User: The target is the bacterial chemotaxis protein CheW: MKRETQFCTFRVGEHLCGIAVLDVREILMQRELTPVPLAPPSVKGLMNLRGGVVPAIDLRMRLGQPQHDDGEATHVIVRTDDETTSLMVDAVEDVITVTDDSFEAPPQSLTGLERDCITGVHKLDGRLLLILDARRIVQPEES

The starting design is an 80-residue minibinder: SKLELVRKTIRRIFEVARSYAKAESKNGQSLRLEPDESEESRAILLKQFIELRRVNPGDLEAIARIAQESIREVLRVFLN

Folding the sequences together gives this model.
Amino acid sequence: MKRETQFCTFRVGEHLCGIAVLDVREILMQRELTPVPLAPPSVKGLMNLRGGVVPAIDLRMRLGQPQHDDGEATHVIVRTDDETTSLMVDAVEDVITVTDDSFEAPPQSLTGLERDCITGVHKLDGRLLLILDARRIVQPEES
Amino acid sequence: SKLELVRKTIRRIFEVARSYAKAESKNGQSLRLEPDESEESRAILLKQFIELRRVNPGDLEAIARIAQESIREVLRVFLN
Repeated sequence: MKRETQFCTFRVGEHLCGIAVLDVREILMQRELTPVPLAPPSVKGLMNLRGGVVPAIDLRMRLGQPQHDDGEATHVIVRTDDETTSLMVDAVEDVITVTDDSFEAPPQSLTGLERDCITGVHKLDGRLLLILDARRIVQPEES
Repeated sequence: SKLELVRKTIRRIFEVARSYAKAESKNGQSLRLEPDESEESRAILLKQFIELRRVNPGDLEAIARIAQESIREVLRVFLN
């Protein structure tokens, strides 16, 4: 019996990425962010979500993609254990189901900067789906 | 029970469609997934929301079509 996993997929620069549906709590559009001086570069700022403070992580910066257009970021709100975090992506694309049969380790040639948050890839029609681990995204650093 | 999941998810499908149809702009729209929703229900609602974002809020026929497709998926997932 093949294990199936459902991913919420979204675009970050030229890459198609996915986060497990079980980790997703909310999708929302543009939100005012309060910058945090001295925060890691990928932390774009803090946002207020129903009275709670939520850091917003710029996935283009986190994955080494070119900075392009800040006016249309979508927030994918994820939960990691006790923490809620916003992942800023270019656009949410689809929800797909994949099986273990198409899972592969991340190819060395595809990721340059922050491969530690990519746990694997799935081959789709003419594209690779980069599987991200929300827990690794929120605890970055060190090489 | 599966029947409870079906009823709850269908109610959520209509809530999401109704909220989208009332929206003045795309920027004020969001989808919140509830902690007690199953993986399958979350996936259906996420896909519905993504599809709704591709149509104008005033296009009630398209919105109804998307809701109908979502309901069909509920039945496929939970009752087949």

How does it sit on the target?

Expert: All structures and binding outcomes here are computed predictions, with nothing measured in an experiment. A binder strand pairs with a target strand, with backbone hydrogen bonds from binder Leu31 to target Ile27 and from binder Leu33, just past the strand, to target Arg25. Alongside, the binder's second helix lays Leu46, Phe49 and Ile50 over a largely hydrophobic patch that includes target Val21, Val24, Ile27, Met29, Val92 and Val95. Binder Lys47 forms a salt bridge with target Asp94.

User: If Leu31Arg in the binder's strand and Phe49Met in its second helix were made, would you expect a stronger or weaker binder?

Expert: Much weaker, by prediction, so the starting design remains the running best. Leu31 pairs with target Ile27, and Phe49 covers Ile27 and Met29, but the variant has no reliable bound structure. A charge beside hydrophobic residues or the loss of the aromatic ring could be responsible.

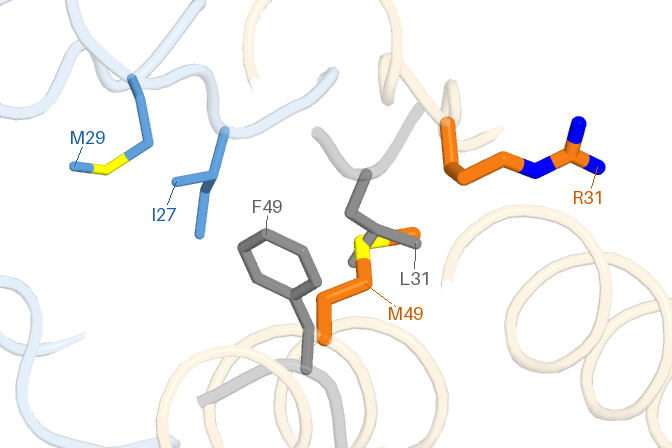
Leu31Arg and Phe49Met by target Ile27 and Met29, with old side chains gray, new ones orange and target residues blue. The close-ups each come from a single predicted structure, whose polar contacts are dashed; a bond that most other predictions lack is treated as absent in the text.

User: Does the variant with Gln29Glu, in a loop, and Glu39Met, in the second helix, bind more tightly than the running best?

Expert: No, predicted binding is essentially unchanged, and neither change is kept. Position 29 only grazes the target either way. Met39 still touches target Leu22 but gives up the hydrogen bond to the Gln6 backbone, while binder Arg54 gains a salt bridge with target Glu93. That hydrogen bond seems dispensable here.

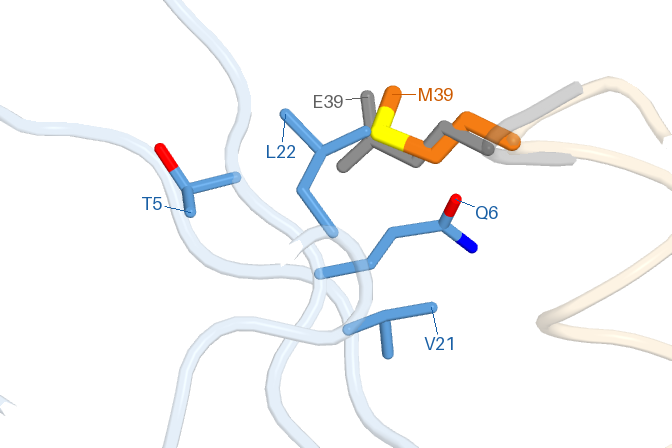
Glu39Met with target Thr5, Gln6, Val21 and Leu22.

User: Are Asn27Asp, in a loop, and Leu46Ile, in the second helix, bad news for binding?

Expert: No, they are predicted to be good news, and this variant becomes the running best. Ile46 meets the same target residues as leucine: Val21, Val24, Ile27 and Val95. Asp27 stays at the fringe, and binder Arg42 adds contact with target Leu22. Isoleucine's branching may fit the patch better, but neither change can be credited alone.

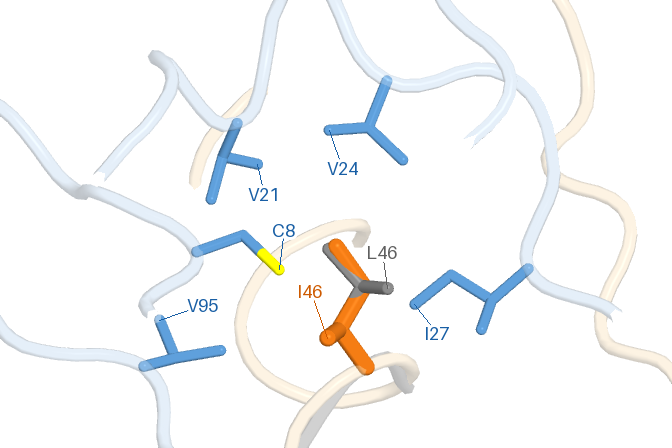
Leu46Ile among target Cys8, Val21, Val24, Ile27 and Val95.

User: Is Ile63Val, in the third helix, an improvement or a regression?

Expert: Neither; it is predicted to perform on par and is not kept. Neither side chain has lasting contact with the target, so removing a methyl group here appears to matter little.

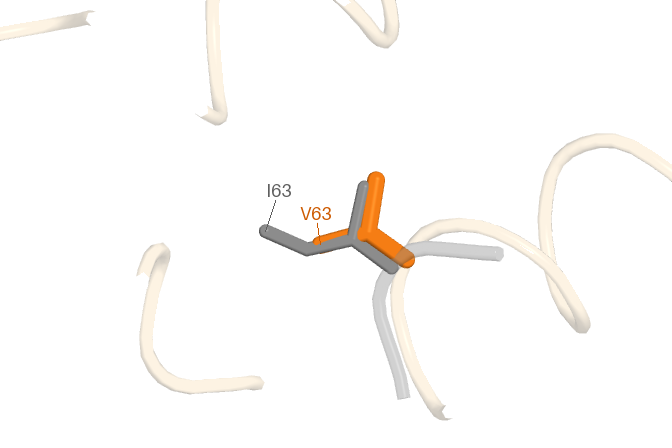
Ile63Val, with no target residue near enough to draw.

User: Does the variant with Lys47Leu and Ile50His, both in the second helix, outperform the running best?

Expert: No, it is predicted to underperform badly and is dropped. Lys47 pairs with target Asp94, and Ile50 rests against Val92, Glu93 and Asp94. The variant cannot be placed with confidence. Leucine cannot make the salt bridge, and histidine puts a polar ring where an aliphatic group fitted, so either could contribute.

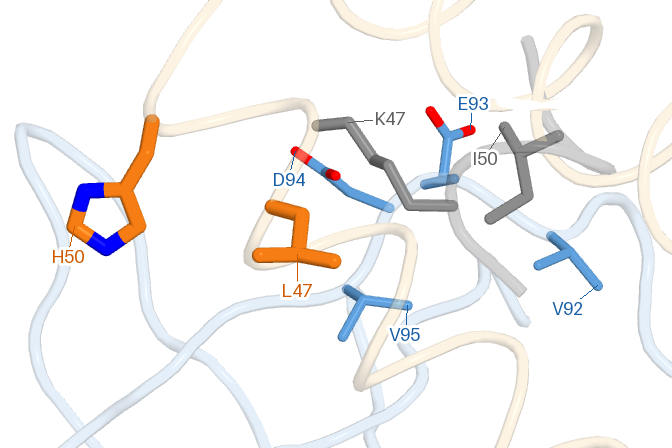
Ile50His and Lys47Leu laid onto the earlier design's pose, by target Val92, Glu93, Asp94 and Val95.

User: Which direction does binding move with Leu31Ile in the strand?

Expert: Nowhere; predicted binding stays flat, and Leu31 stays. Isoleucine preserves the backbone hydrogen bond to target Ile27 and also leans against that residue. Branched hydrophobic side chains suit strands, but the added contact brings no evident gain.

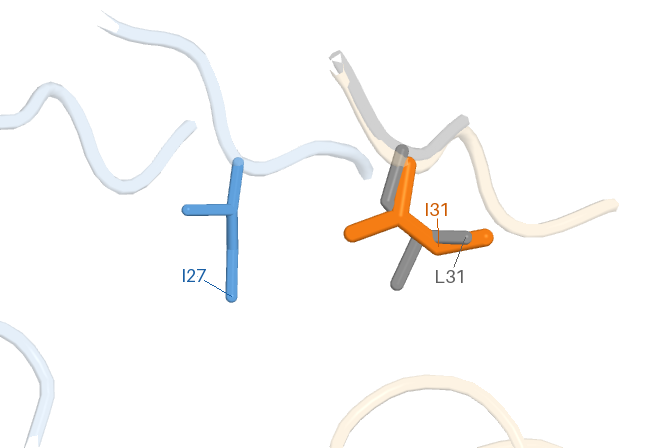
Leu31Ile beside target Ile27.

User: Would Leu31Lys, with Arg54His in the second helix, give a stronger or weaker binder?

Expert: A far weaker one is predicted, so both are discarded. In the running best, Leu31 bonds to target Ile27 and Arg54 to the Glu93 backbone, whereas the variant has no dependable placement. As with arginine earlier, a positive charge at 31 may be unwelcome, though the shorter reach of His54 could also matter.

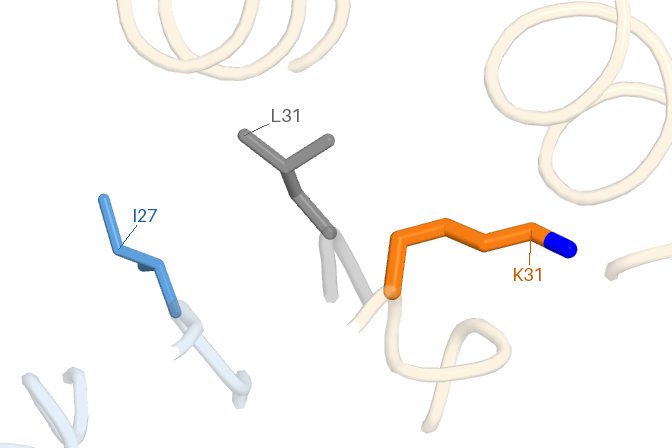
Leu31Lys beside target Ile27.

User: Does the Lys47Pro variant bind more tightly than the running best?

Expert: No, predicted binding is far weaker, and Lys47 stays. Proline still touches target Val95, but the salt bridge to Asp94 goes, and binder Ile46 loses target Val21 and Val24. Proline lacks the backbone NH that a helix needs, so distortion probably adds to the cost of the lost charge.

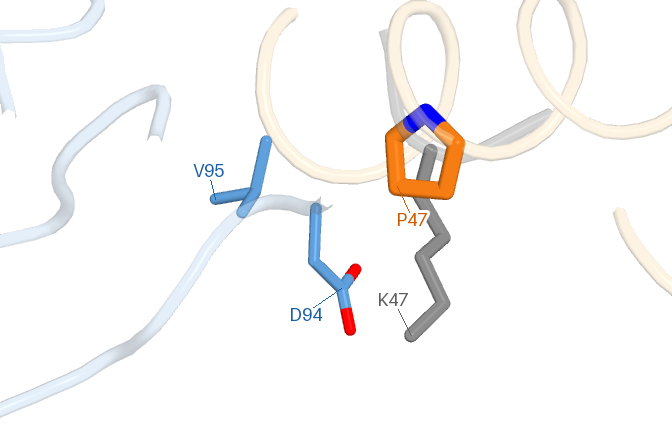
Lys47Pro by target Asp94 and Val95.

User: Are Gln29Leu, in the loop, and Arg42Ile, in the second helix, bad news?

Expert: No, the prediction is good news, and this variant is the new running best. Leu29 skims the target just as glutamine does. Ile42 keeps contact with target Val21, giving up arginine's contact with Leu22 and its hydrogen bond to the Val24 backbone, but also removing a positive charge near target Arg25. Binder Ile46 trades target Val24 for Cys8, and binder Arg53 gains a hydrogen bond to the target's Val92 backbone. Relief of charge repulsion is a plausible reason, though the changes are not tested separately.

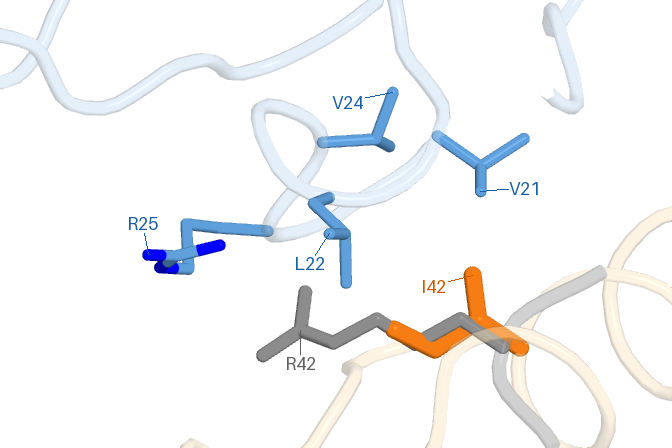
Arg42Ile with target Val21, Leu22, Val24 and Arg25.

User: Is Phe14Arg, in the first helix, an improvement or a regression?

Expert: A predicted improvement, and it joins the running best. Neither side chain makes steady contact with the target. Elsewhere, binder Asp27 gains a hydrogen bond involving backbone with target Arg31. The effect is presumably indirect, and the contacts don't reveal how it arises.

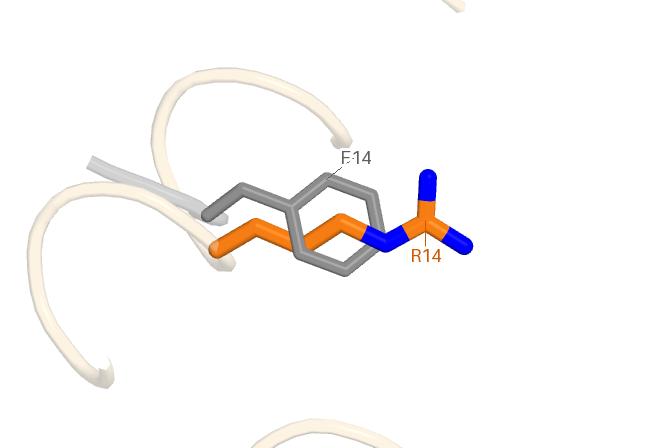
Phe14Arg, with no target residue within drawing range.

User: Does the variant with Leu31His and Ile46Met outperform the running best?

Expert: No, it falls far behind in the prediction and is set aside. Leu31 pairs with target Ile27, and Ile46 nestles among Cys8, Ile27 and Val95, but no trustworthy complex emerges with the replacements. Histidine's polarity or methionine's longer, more flexible chain may disturb this hydrophobic center.

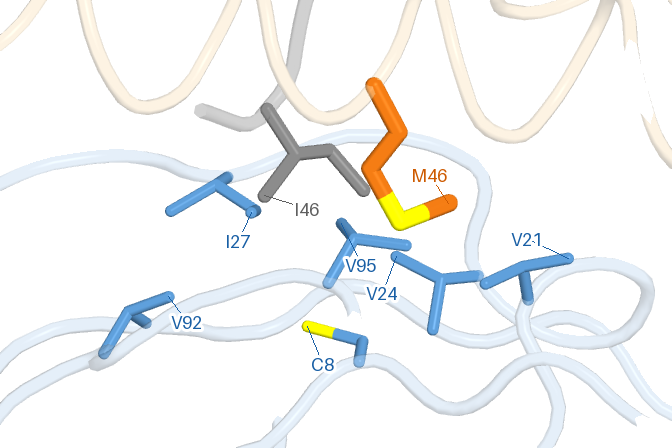
Ile46Met among target Cys8, Val21, Val24, Ile27, Val92 and Val95.

User: Which way does binding move with Leu31Arg and Ile50Phe?

Expert: Sharply downward, by prediction, so neither is kept. The variant's placement is too uncertain to show what becomes of the strand pairing at 31, or of the contacts from 50 to target Val92, Glu93 and Asp94. Phenylalanine may be too bulky, but Arg31 is equally suspect.

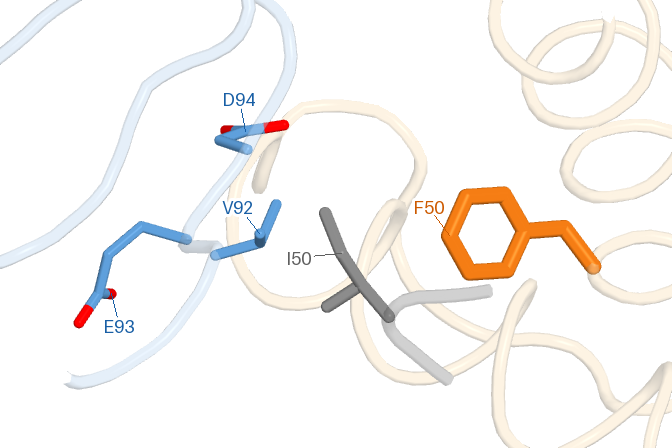
Ile50Phe laid onto the earlier design's pose, by target Val92, Glu93 and Asp94.

User: If Glu39Met and Ile46Tyr were made, would the binder be stronger or weaker?

Expert: Much weaker in the prediction, and the running best stands. Glu39 normally bonds to the target's Gln6 backbone and Ile46 sits against Cys8, Ile27 and Val95; this variant finds no convincing position. Met39 is tolerated in an earlier variant, so suspicion falls on tyrosine, whose large ring and hydroxyl may not fit the patch.

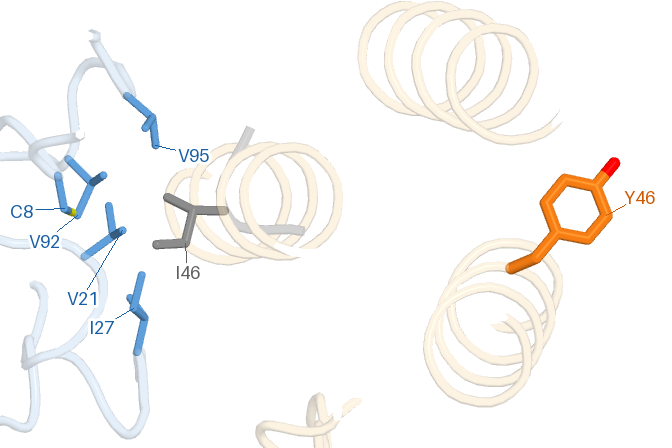
Ile46Tyr laid onto the earlier design's pose, among target Cys8, Val21, Ile27, Val92 and Val95.

User: Does the variant with Leu29Phe and, at the start of the strand, Ser30Thr bind more tightly?

Expert: No, predicted binding is weaker, and both are left behind. Phe29 only brushes target Ile27, while Thr30 makes firmer contact with Leu28 than serine does. However, binder Asp27 loses its bond to target Arg31, and binder Ala43 and Lys47 lose target Val95. The helix gains contacts with target Gln6, Leu22 and Val24, suggesting that the added bulk shifts it to a less favorable seat.

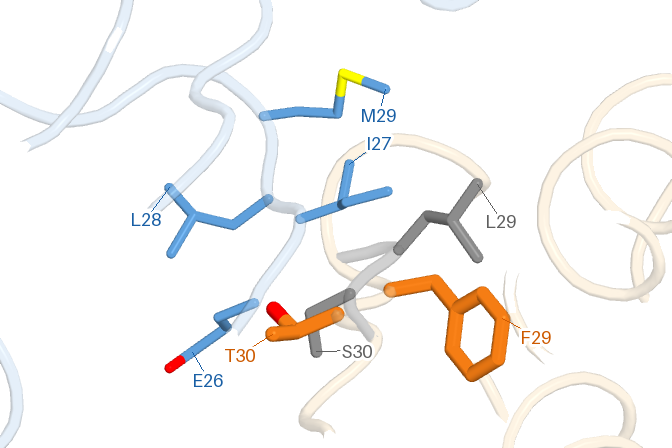
Ser30Thr and Leu29Phe by target Glu26, Ile27, Leu28 and Met29.

User: Are Glu39Asp and Lys47Met bad news for binding?

Expert: Yes, very bad news as predicted, and they are not kept. Glu39 reaches target Gln6, Val21 and Leu22, and Lys47 now lies against Val95 without a steady salt bridge. The variant yields no reliable arrangement. Aspartate is shorter and less favorable in helices, and methionine removes a positive charge near the target's acidic residues; either might matter.

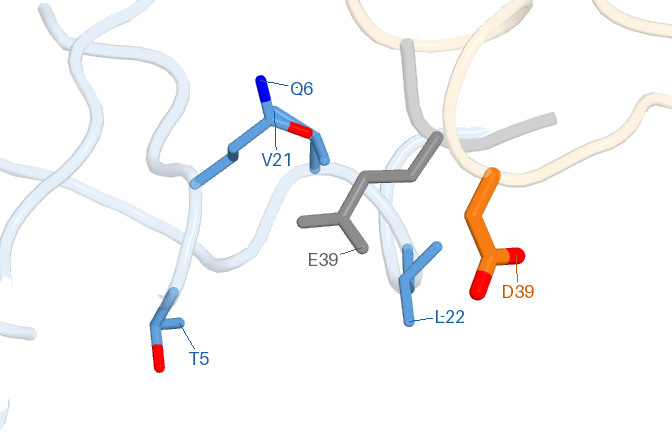
Glu39Asp with target Thr5, Gln6, Val21 and Leu22.

User: Is the variant with Ile42Trp and Lys47Met an improvement or a regression?

Expert: A large predicted regression, so the running best holds. Trp42 touches target Arg25 as well as Val21, and Met47 touches Asp94 as well as Val95. Yet the hydrogen bonds from binder Asp27 to target Arg31 and from binder Glu39 to target Gln6 disappear. Tryptophan's bulk may displace the helix, or the missing lysine charge may be the cause.

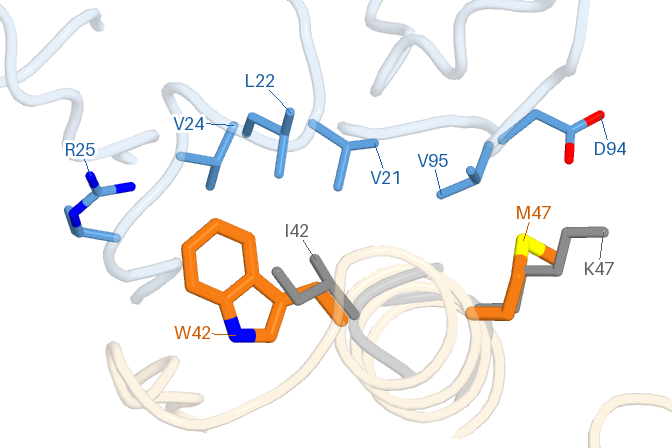
Ile42Trp and Lys47Met with target Val21, Leu22, Val24, Arg25, Asp94 and Val95.

User: Does the variant with Val6Ala and Val16Leu, in the first helix, outperform the running best?

Expert: No, they are predicted to perform alike, and the changes are not kept. Neither position engages the target steadily before or after, which fits the flat result.

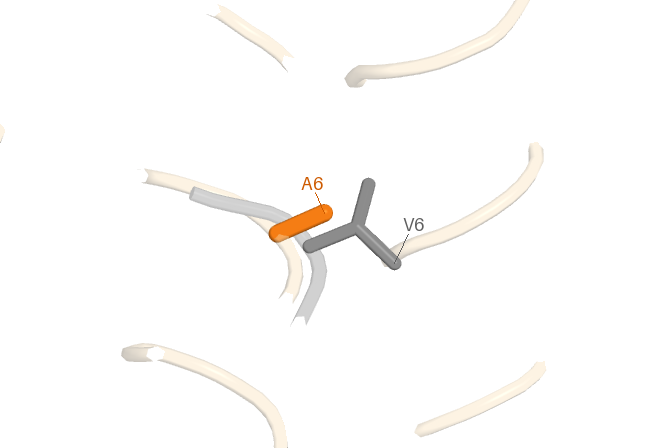
Val6Ala, with no target residue close enough to show.

User: Which design is best overall?

Expert: The one carrying Phe14Arg, Asn27Asp, Gln29Leu, Arg42Ile and Leu46Ile. It is predicted to bind far better than the start, with a confidently modelled interface.

Its sequence is: SKLELVRKTIRRIREVARSYAKAESKDGLSLRLEPDESEESIAILIKQFIELRRVNPGDLEAIARIAQESIREVLRVFLN

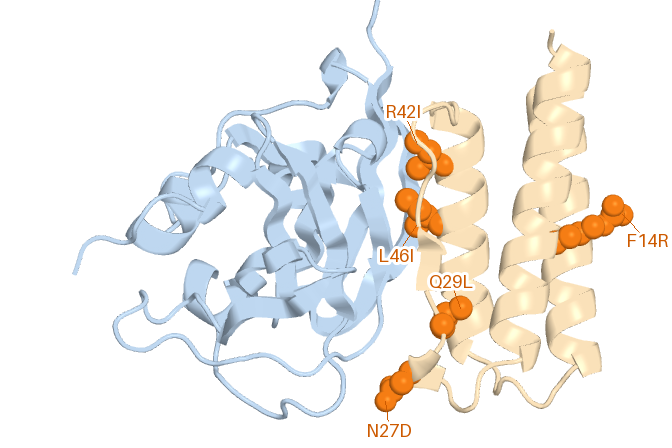
The whole final complex, with the target pale blue, the binder pale orange and side chains that differ from the start as orange spheres.

User: What does this target want from a binder?

Expert: The predictions favor backbone pairing from binder positions 31 and 33 to target Ile27 and Arg25, with leucine or isoleucine at 31. Beside that, they favor a helix with compact hydrophobic side chains: Ile42 on target Val21, Ile46 among Cys8, Ile27 and Val95, and Ile50 against Val92 through Asp94. Binder Phe49 covers target Ile27 and Met29, while Arg53 bonds to the target's Val92 backbone. Lysine is favored at 47, near target Asp94, since every variant replacing it fares far worse. Binder Arg14 helps without direct contact.

The predictions argue against proline within this helix, charged or polar side chains at 31, methionine at 46, and rings at 42, 46 or 50. Apart from proline, those warnings come from paired changes, so each is an inference.